The binder covered two adjoining surfaces of an S-protein homolog from Solanum: a hydrophobic N-terminal helix, and a patch of loops and strands where acidic and nonpolar side chains mingled.

Target sequence: MAHLLILFLLFIMPYNIHGCSPSFDIHNDLPQNTPQLKFHCASGDDDLGYHYPAIGSDFHWSFCATPATLFFCHFWWNEKNLAFDVFNQITGCVTDGSVPDYVVNCHWQVKADGIYLGYFDNDVDQIIYTKYRDW

Starting binder, a 68-residue minibinder with two helices: VSKEENEKTDKNFLEVFFGLVSTFLAMVDEALKEGMTEEDRKLVILAGEELVKMFKKYLRYREKRDNA

Folding the sequences together gives this model.
Amino acid sequence: MAHLLILFLLFIMPYNIHGCSPSFDIHNDLPQNTPQLKFHCASGDDDLGYHYPAIGSDFHWSFCATPATLFFCHFWWNEKNLAFDVFNQITGCVTDGSVPDYVVNCHWQVKADGIYLGYFDNDVDQIIYTKYRDW
Amino acid sequence: VSKEENEKTDKNFLEVFFGLVSTFLAMVDEALKEGMTEEDRKLVILAGEELVKMFKKYLRYREKRDNA
Repeated sequence: MAHLLILFLLFIMPYNIHGCSPSFDIHNDLPQNTPQLKFHCASGDDDLGYHYPAIGSDFHWSFCATPATLFFCHFWWNEKNLAFDVFNQITGCVTDGSVPDYVVNCHWQVKADGIYLGYFDNDVDQIIYTKYRDW
Repeated sequence: VSKEENEKTDKNFLEVFFGLVSTFLAMVDEALKEGMTEEDRKLVILAGEELVKMFKKYLRYREKRDNA
């Protein structure tokens, strides 16, 4: 019995499942000479604060995921705003994402027409993006 | 705006969490049938505590999300 209980604990505890491989990043890909991007991200355990990345720069956060690891972000740009989860499952970042189920490194890109989710594709050696939300 | 997306996130978490609780209860039932050792008792308590922590983390996420 103890072996099954130990395996269960390893599965639900934050530091034992994946060696802290999961991550998300938010890349500012807005046009030059447009208003400053602002976003705030948080999870149940962490408040990542407010960020104001320059055009062409990014914010990166790595973590140890459990089944309860949920991050949302709130984005403000050009008098618009969006709020949604940037990570809510270990199998492909977010429930409605268009990335393979094995992806745990979630690449978010903020553009003038909306926010995109991408993953690194080793076969083409680049990040493949799909639009996730419109502004 | 994201009300439907929030409901989907909540449903997905609760489905996963209920699965974990069900698995936990099945292991407790089996331990009781086999005779719960001192090691089994300690591990069951730790697992139960981790499940409570997990649900508390979810509730804090929800509060922050809904007040954001």

All structures and binding effects here came from a model, so experiments might tell a different story. Each design was made from the best so far, the incumbent, and compared with it. Mutated residues always belonged to the binder.

The first design was K8I/E34R. K8 had rested on target T95 and formed a salt bridge with D96, while E34 had no steady partner. Predicted affinity was lower. I8 only grazed T95 and R34 found no partner, so the missing charge pair was the likelier cause.

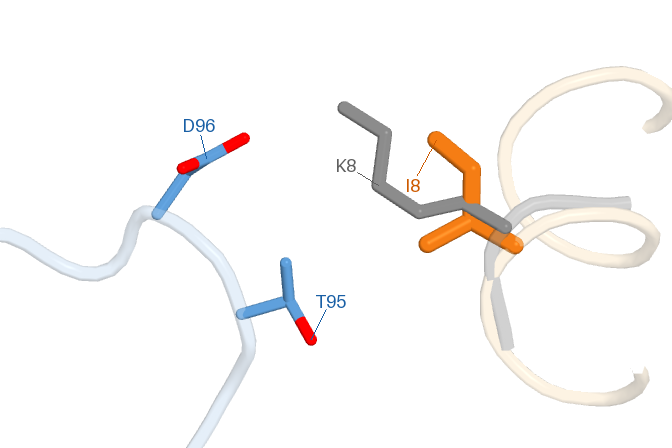
K8I beside target T95 and D96, with the old side chain gray, the new one orange and target residues blue. Dashes in these pictures mark polar contacts in a single prediction; some don't hold up in repeat predictions, and the text doesn't count them.

In N12H/E30Y/R60E, N12 had brushed target T95, E30 had touched M1, and R60 had bonded to the G44 backbone and paired with D45. The design was predicted to impair binding greatly. H12 grazed target T66 and T69 and Y30 kept M1, but E60 disengaged and binder K8 lost its salt bridge. An acid facing target D45 was probably repelled.

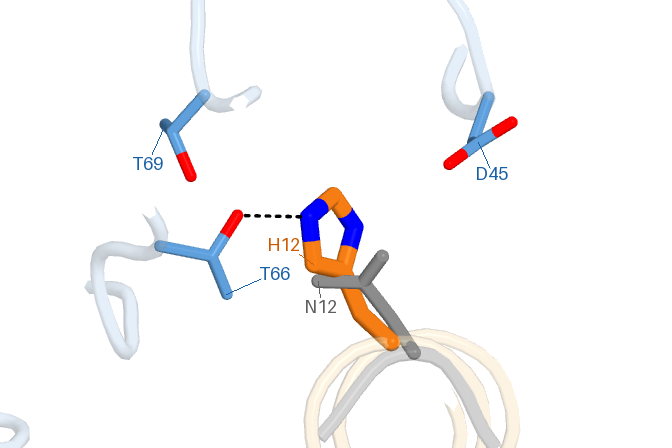
N12H with target D45, T66 and T69, the old binder overlaid on the new pose.

K8Q/A47Y/R65V altered K8 again, along with A47, which lay against target F8 and L9, and R65, which lay on F72. By the model, it was far less likely to bind. No reliable pose emerged; tyrosine may have been too bulky for the space against the target helix.

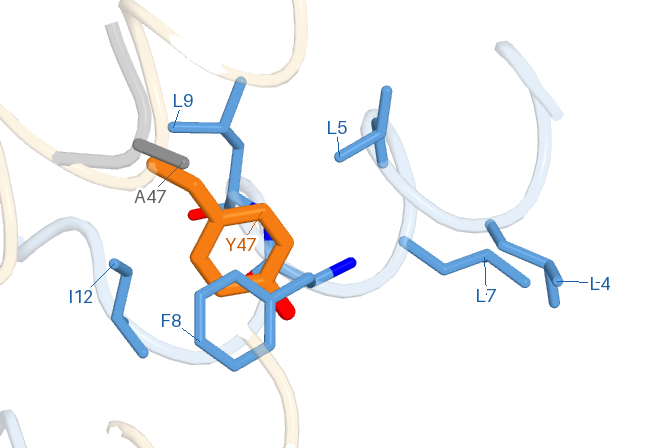
A47Y overlaid on the earlier pose, near target L5, F8, L9 and I12.

Next came D40E/A47G/E50Q. D40 had touched target M1 and hydrogen-bonded to the A2 backbone, A47 had met F8 and L9, and E50 had met I12 and M13. Predicted affinity was higher, and this became the incumbent. E40 kept the hydrogen bond and reached target L5, Q50 added L9, and G47 only brushed L9 and I12. Longer reach, less bulk and less charge may together have suited the hydrophobic helix.

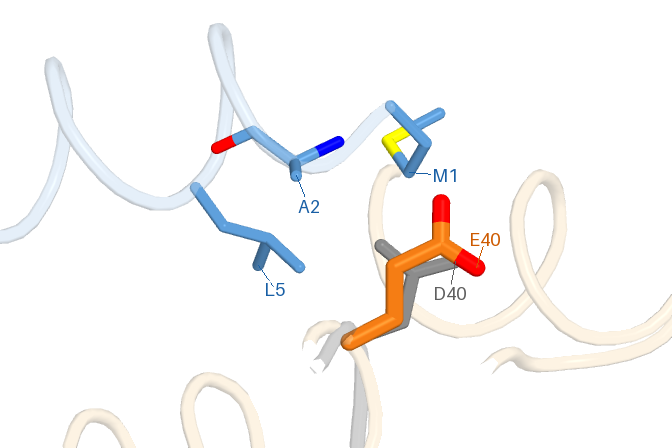
D40E with target M1, A2 and L5.

In L20M/L32K/K64R, L20 had nestled among target F8, F11, I12 and P67, L32 had been free, and K64 had touched F72 and bonded to the S43 and G44 backbone. The design was inferior by the score. R64 kept those contacts and K32 stayed free, but M20 lost target I12 and binder R60 lost its salt bridge. Branched leucine perhaps filled its hollow better.

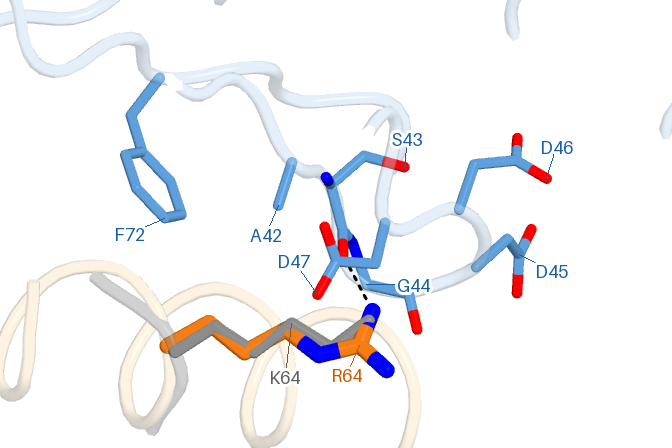
K64R beside target S43, G44, D45 and F72.

E5D/F24L/L43V shrank three side chains: E5 had paired with target R133, F24 had touched F8, and L43 had covered A2, L5 and I6. The mutations were predicted to weaken binding. D5 and L24 kept their partners, whereas V43 traded target A2 and I6 for L9. Thinner coverage of the helix was a plausible cause.

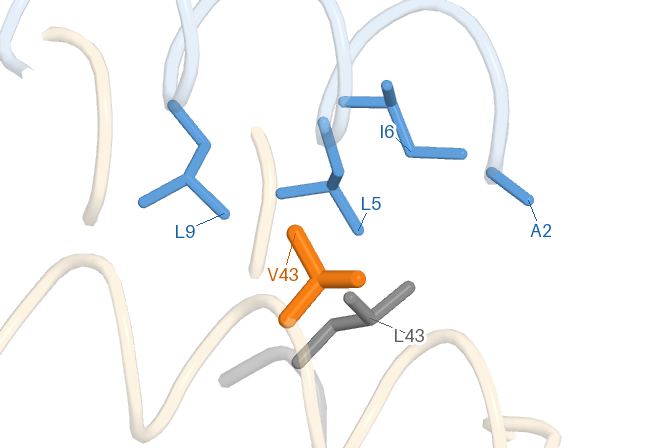
L43V among target A2, L5, I6 and L9.

E40S/L46R/L51K changed three residues along the target helix, where E40 had held M1, A2 and L5, L46 had met L9, and L51 had met F8 and I12. Predicted affinity was much lower. The binder could not be placed with confidence, but two positive charges probably suited this oily surface poorly.

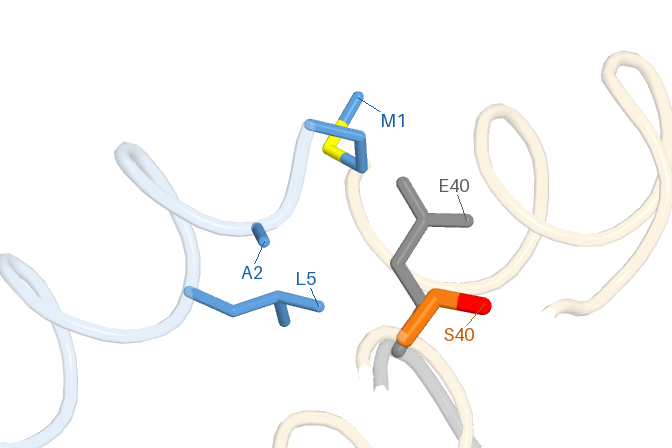
E40S overlaid on the earlier pose, with target M1, A2 and L5.

K8V/A68V replaced the lysine beside target T95 and D96 and the binder's last residue, which lay on target F72. This design was less likely to bind, by the model. V68 added target H74 and V8 still touched T95, but the D96 salt bridge was gone. The extra nonpolar contact apparently did not compensate.

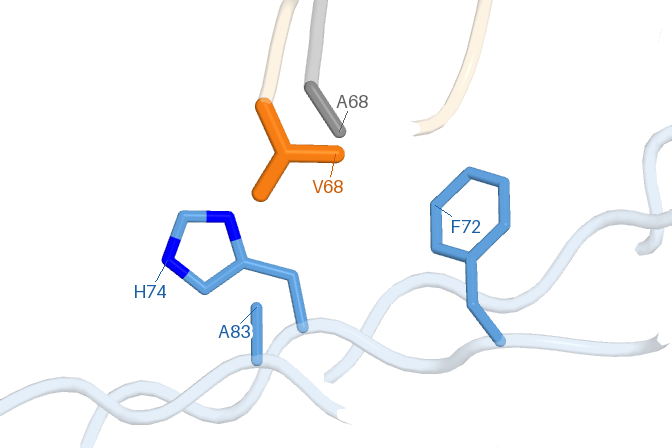
Binder A68V with target F72, H74 and A83.

In F13W/Q50M/L51A, F13 had touched target A68, Q50 had spanned L9, I12 and M13, and L51 had pressed on F8 and I12. The set was predicted to impair binding. W13 added target L70 and M50 kept the same partners, but A51 fell out of contact, probably leaving a gap in the hydrophobic interface.

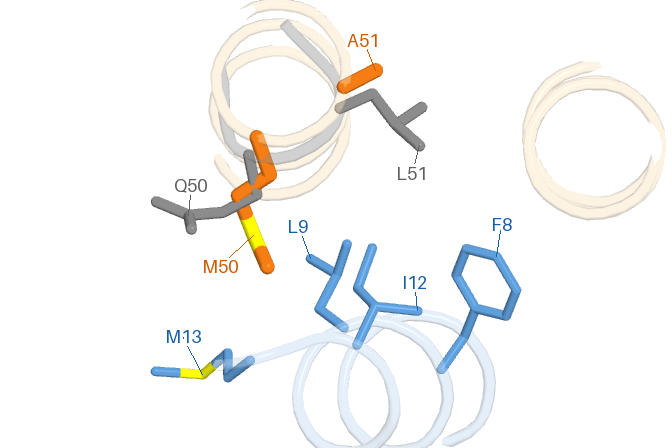
Q50M/L51A facing target F8, L9, I12 and M13.

M27I/R62K followed. M27 had lain across target M1, L4, L5 and F8, while R62 had no lasting contact. The pair was predicted to strengthen binding and was carried forward in the new incumbent. I27 retained target L4, L5 and F8, binder A31 now met target M1, and K62 stayed free. The less flexible isoleucine may have fitted more snugly, although neither mutation was tested alone.

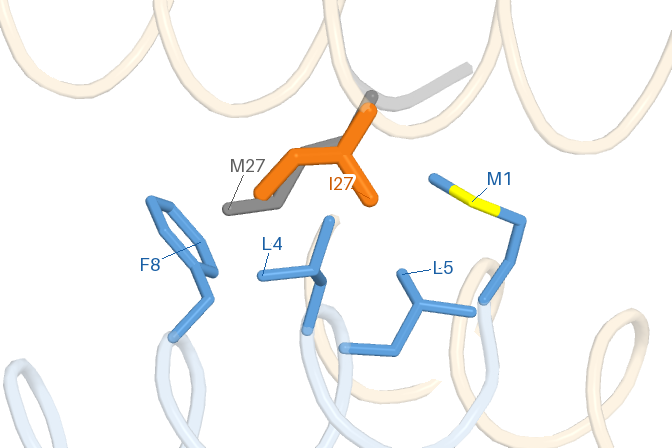
M27I with target M1, L4, L5 and F8.

In Y61R/K64R, Y61 had lain on target L70 and F72 and hydrogen-bonded to D85, and K64 had held the S43 and G44 backbone. The result was far inferior by the score and gave no trustworthy pose. Because R64 had earlier preserved its contacts, suspicion fell on losing tyrosine, which offered both a ring for packing and a hydroxyl for bonding.

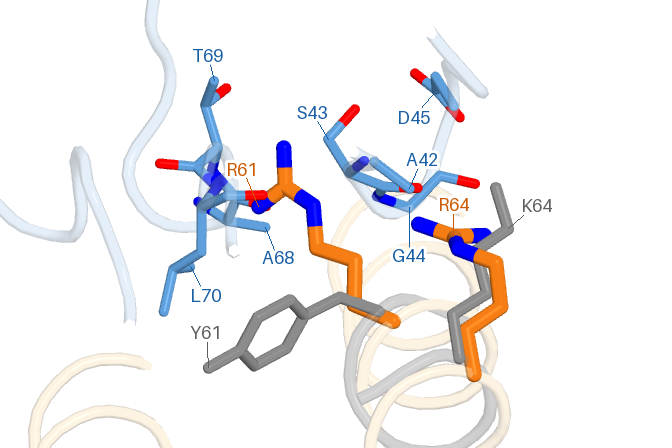
Y61R/K64R overlaid on the earlier pose, near target S43, G44, D45 and L70.

K8Q/I27V/E40A replaced K8, by now only grazing target T95 and D96; I27, on L4, L5 and F8; and E40, bonded to the M1 and A2 backbone. Predicted affinity was lower. Q8 made no steady contact, V27 shifted to target L7 and F8, and A40 lost the hydrogen bonds. The shorter side chains likely loosened the hold on the start of the target helix.

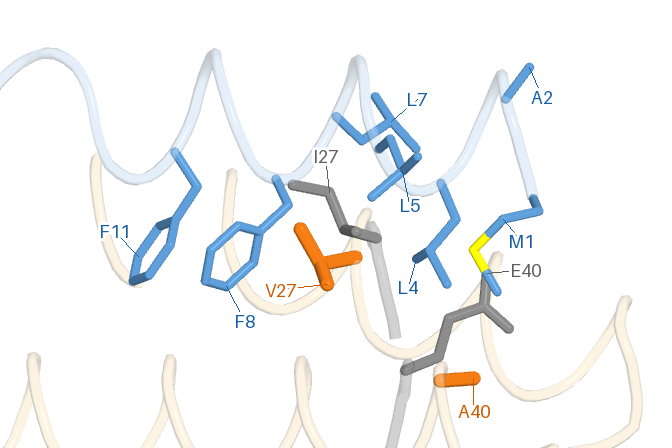
I27V/E40A with target M1, A2, L4, L5, L7 and F8.

E40K/Y58E reversed the charge facing target M1 and A2 and replaced a tyrosine that had leaned on L70. It was predicted to weaken binding sharply. K40 touched target M1 and L5 without the backbone hydrogen bonds, and E58 scarcely reached L70. Both could have mattered: a lysine side chain cannot accept hydrogen bonds, and glutamate is a poor partner for leucine.

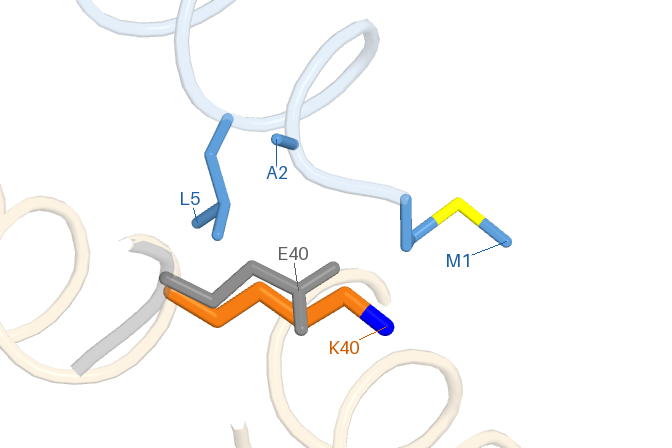
E40K beside target M1, A2 and L5.

In E5A/K8L, E5 had formed the salt bridge with target R133, and K8 had skimmed T95 and D96. The model made this design less likely to bind. L8 settled on target T95, but A5 hardly met R133, and binder V1 lost its hold on target A83 and F84. The binder's N-terminal end had probably become less well anchored.

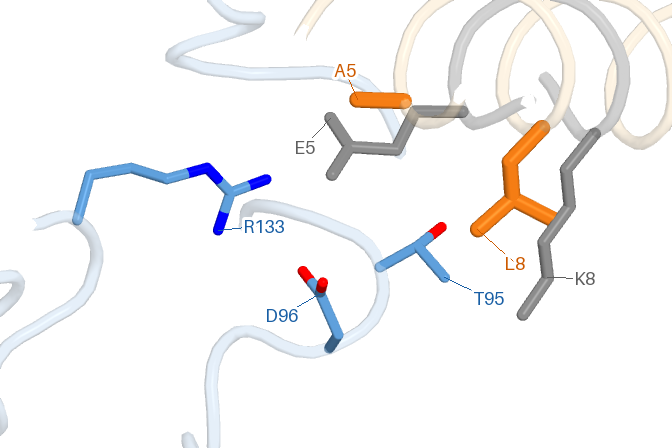
E5A/K8L with target T95, D96 and R133.

L20T/M54I/K57W changed L20, amid target F8, F11, I12 and P67; M54, on I12, P67 and A68; and K57, which paired with D45 and hydrogen-bonded to T69. Predicted affinity was far lower. Without a dependable pose the cause stayed uncertain, though threonine offered less nonpolar surface and tryptophan could not form the salt bridge.

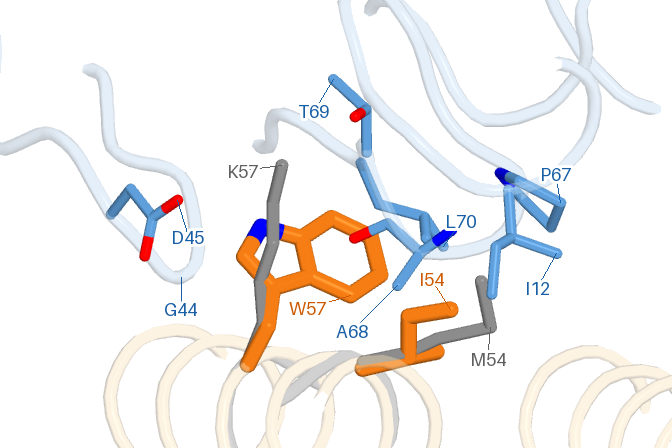
M54I/K57W overlaid on the earlier pose, near target I12, D45, P67, A68 and T69.

In A31P/L51I, A31 had touched target M1, and L51 had touched F8 and I12. The design was inferior by the score. P31 kept target M1, but I51 lost I12, and binder E40 lost its bond to target A2 and its contact with L5. Proline may have distorted the first helix, and isoleucine's shape may have limited its reach.

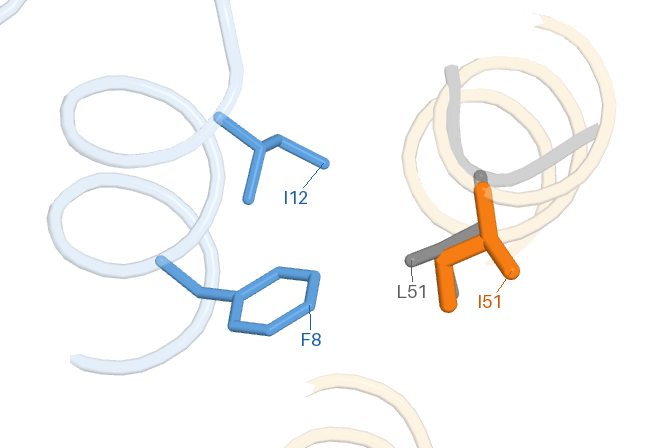
L51I beside target F8 and I12.

The best design overall was M27I/D40E/A47G/E50Q/R62K. Its predicted affinity was far higher than that of the starting binder, and its interface was modelled with confidence.

Final sequence: VSKEENEKTDKNFLEVFFGLVSTFLAIVDEALKEGMTEEERKLVILGGEQLVKMFKKYLRYKEKRDNA

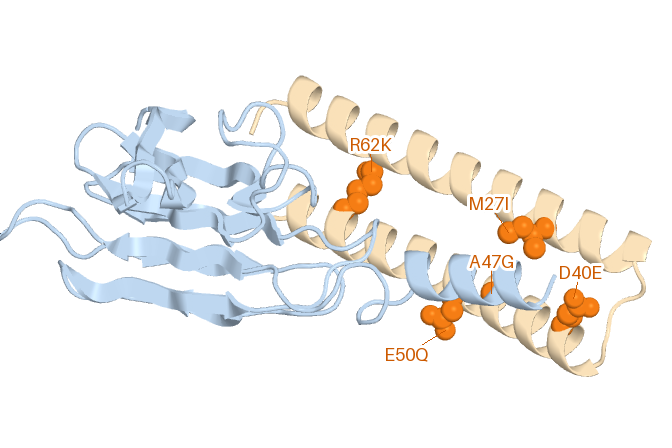
The final complex, with the target pale blue, the binder pale orange and side chains that differ from the start as orange spheres.

The predictions favored a close nonpolar fit around target L5, F8, L9 and I12, supplied by binder L20, F24, I27, L43, L46, L51 and M54. Alongside these they favored a very small residue at binder position 47, glutamine at 50, and glutamate at 40 to accept hydrogen bonds from the target's N-terminal backbone. On the loops and strands, they favored binder K57 and R60 opposite target D45, binder E5 opposite target R133, and tyrosines at 58 and 61 against target L70, the latter also bonding to D85.

The changes to avoid in the binder were shrinking or charging the hydrophobic residues, adding bulk at 47, reversing the charge at 40 or 60, replacing K8, and placing proline at 31. Because every design combined mutations, each of these preferences remained an inference.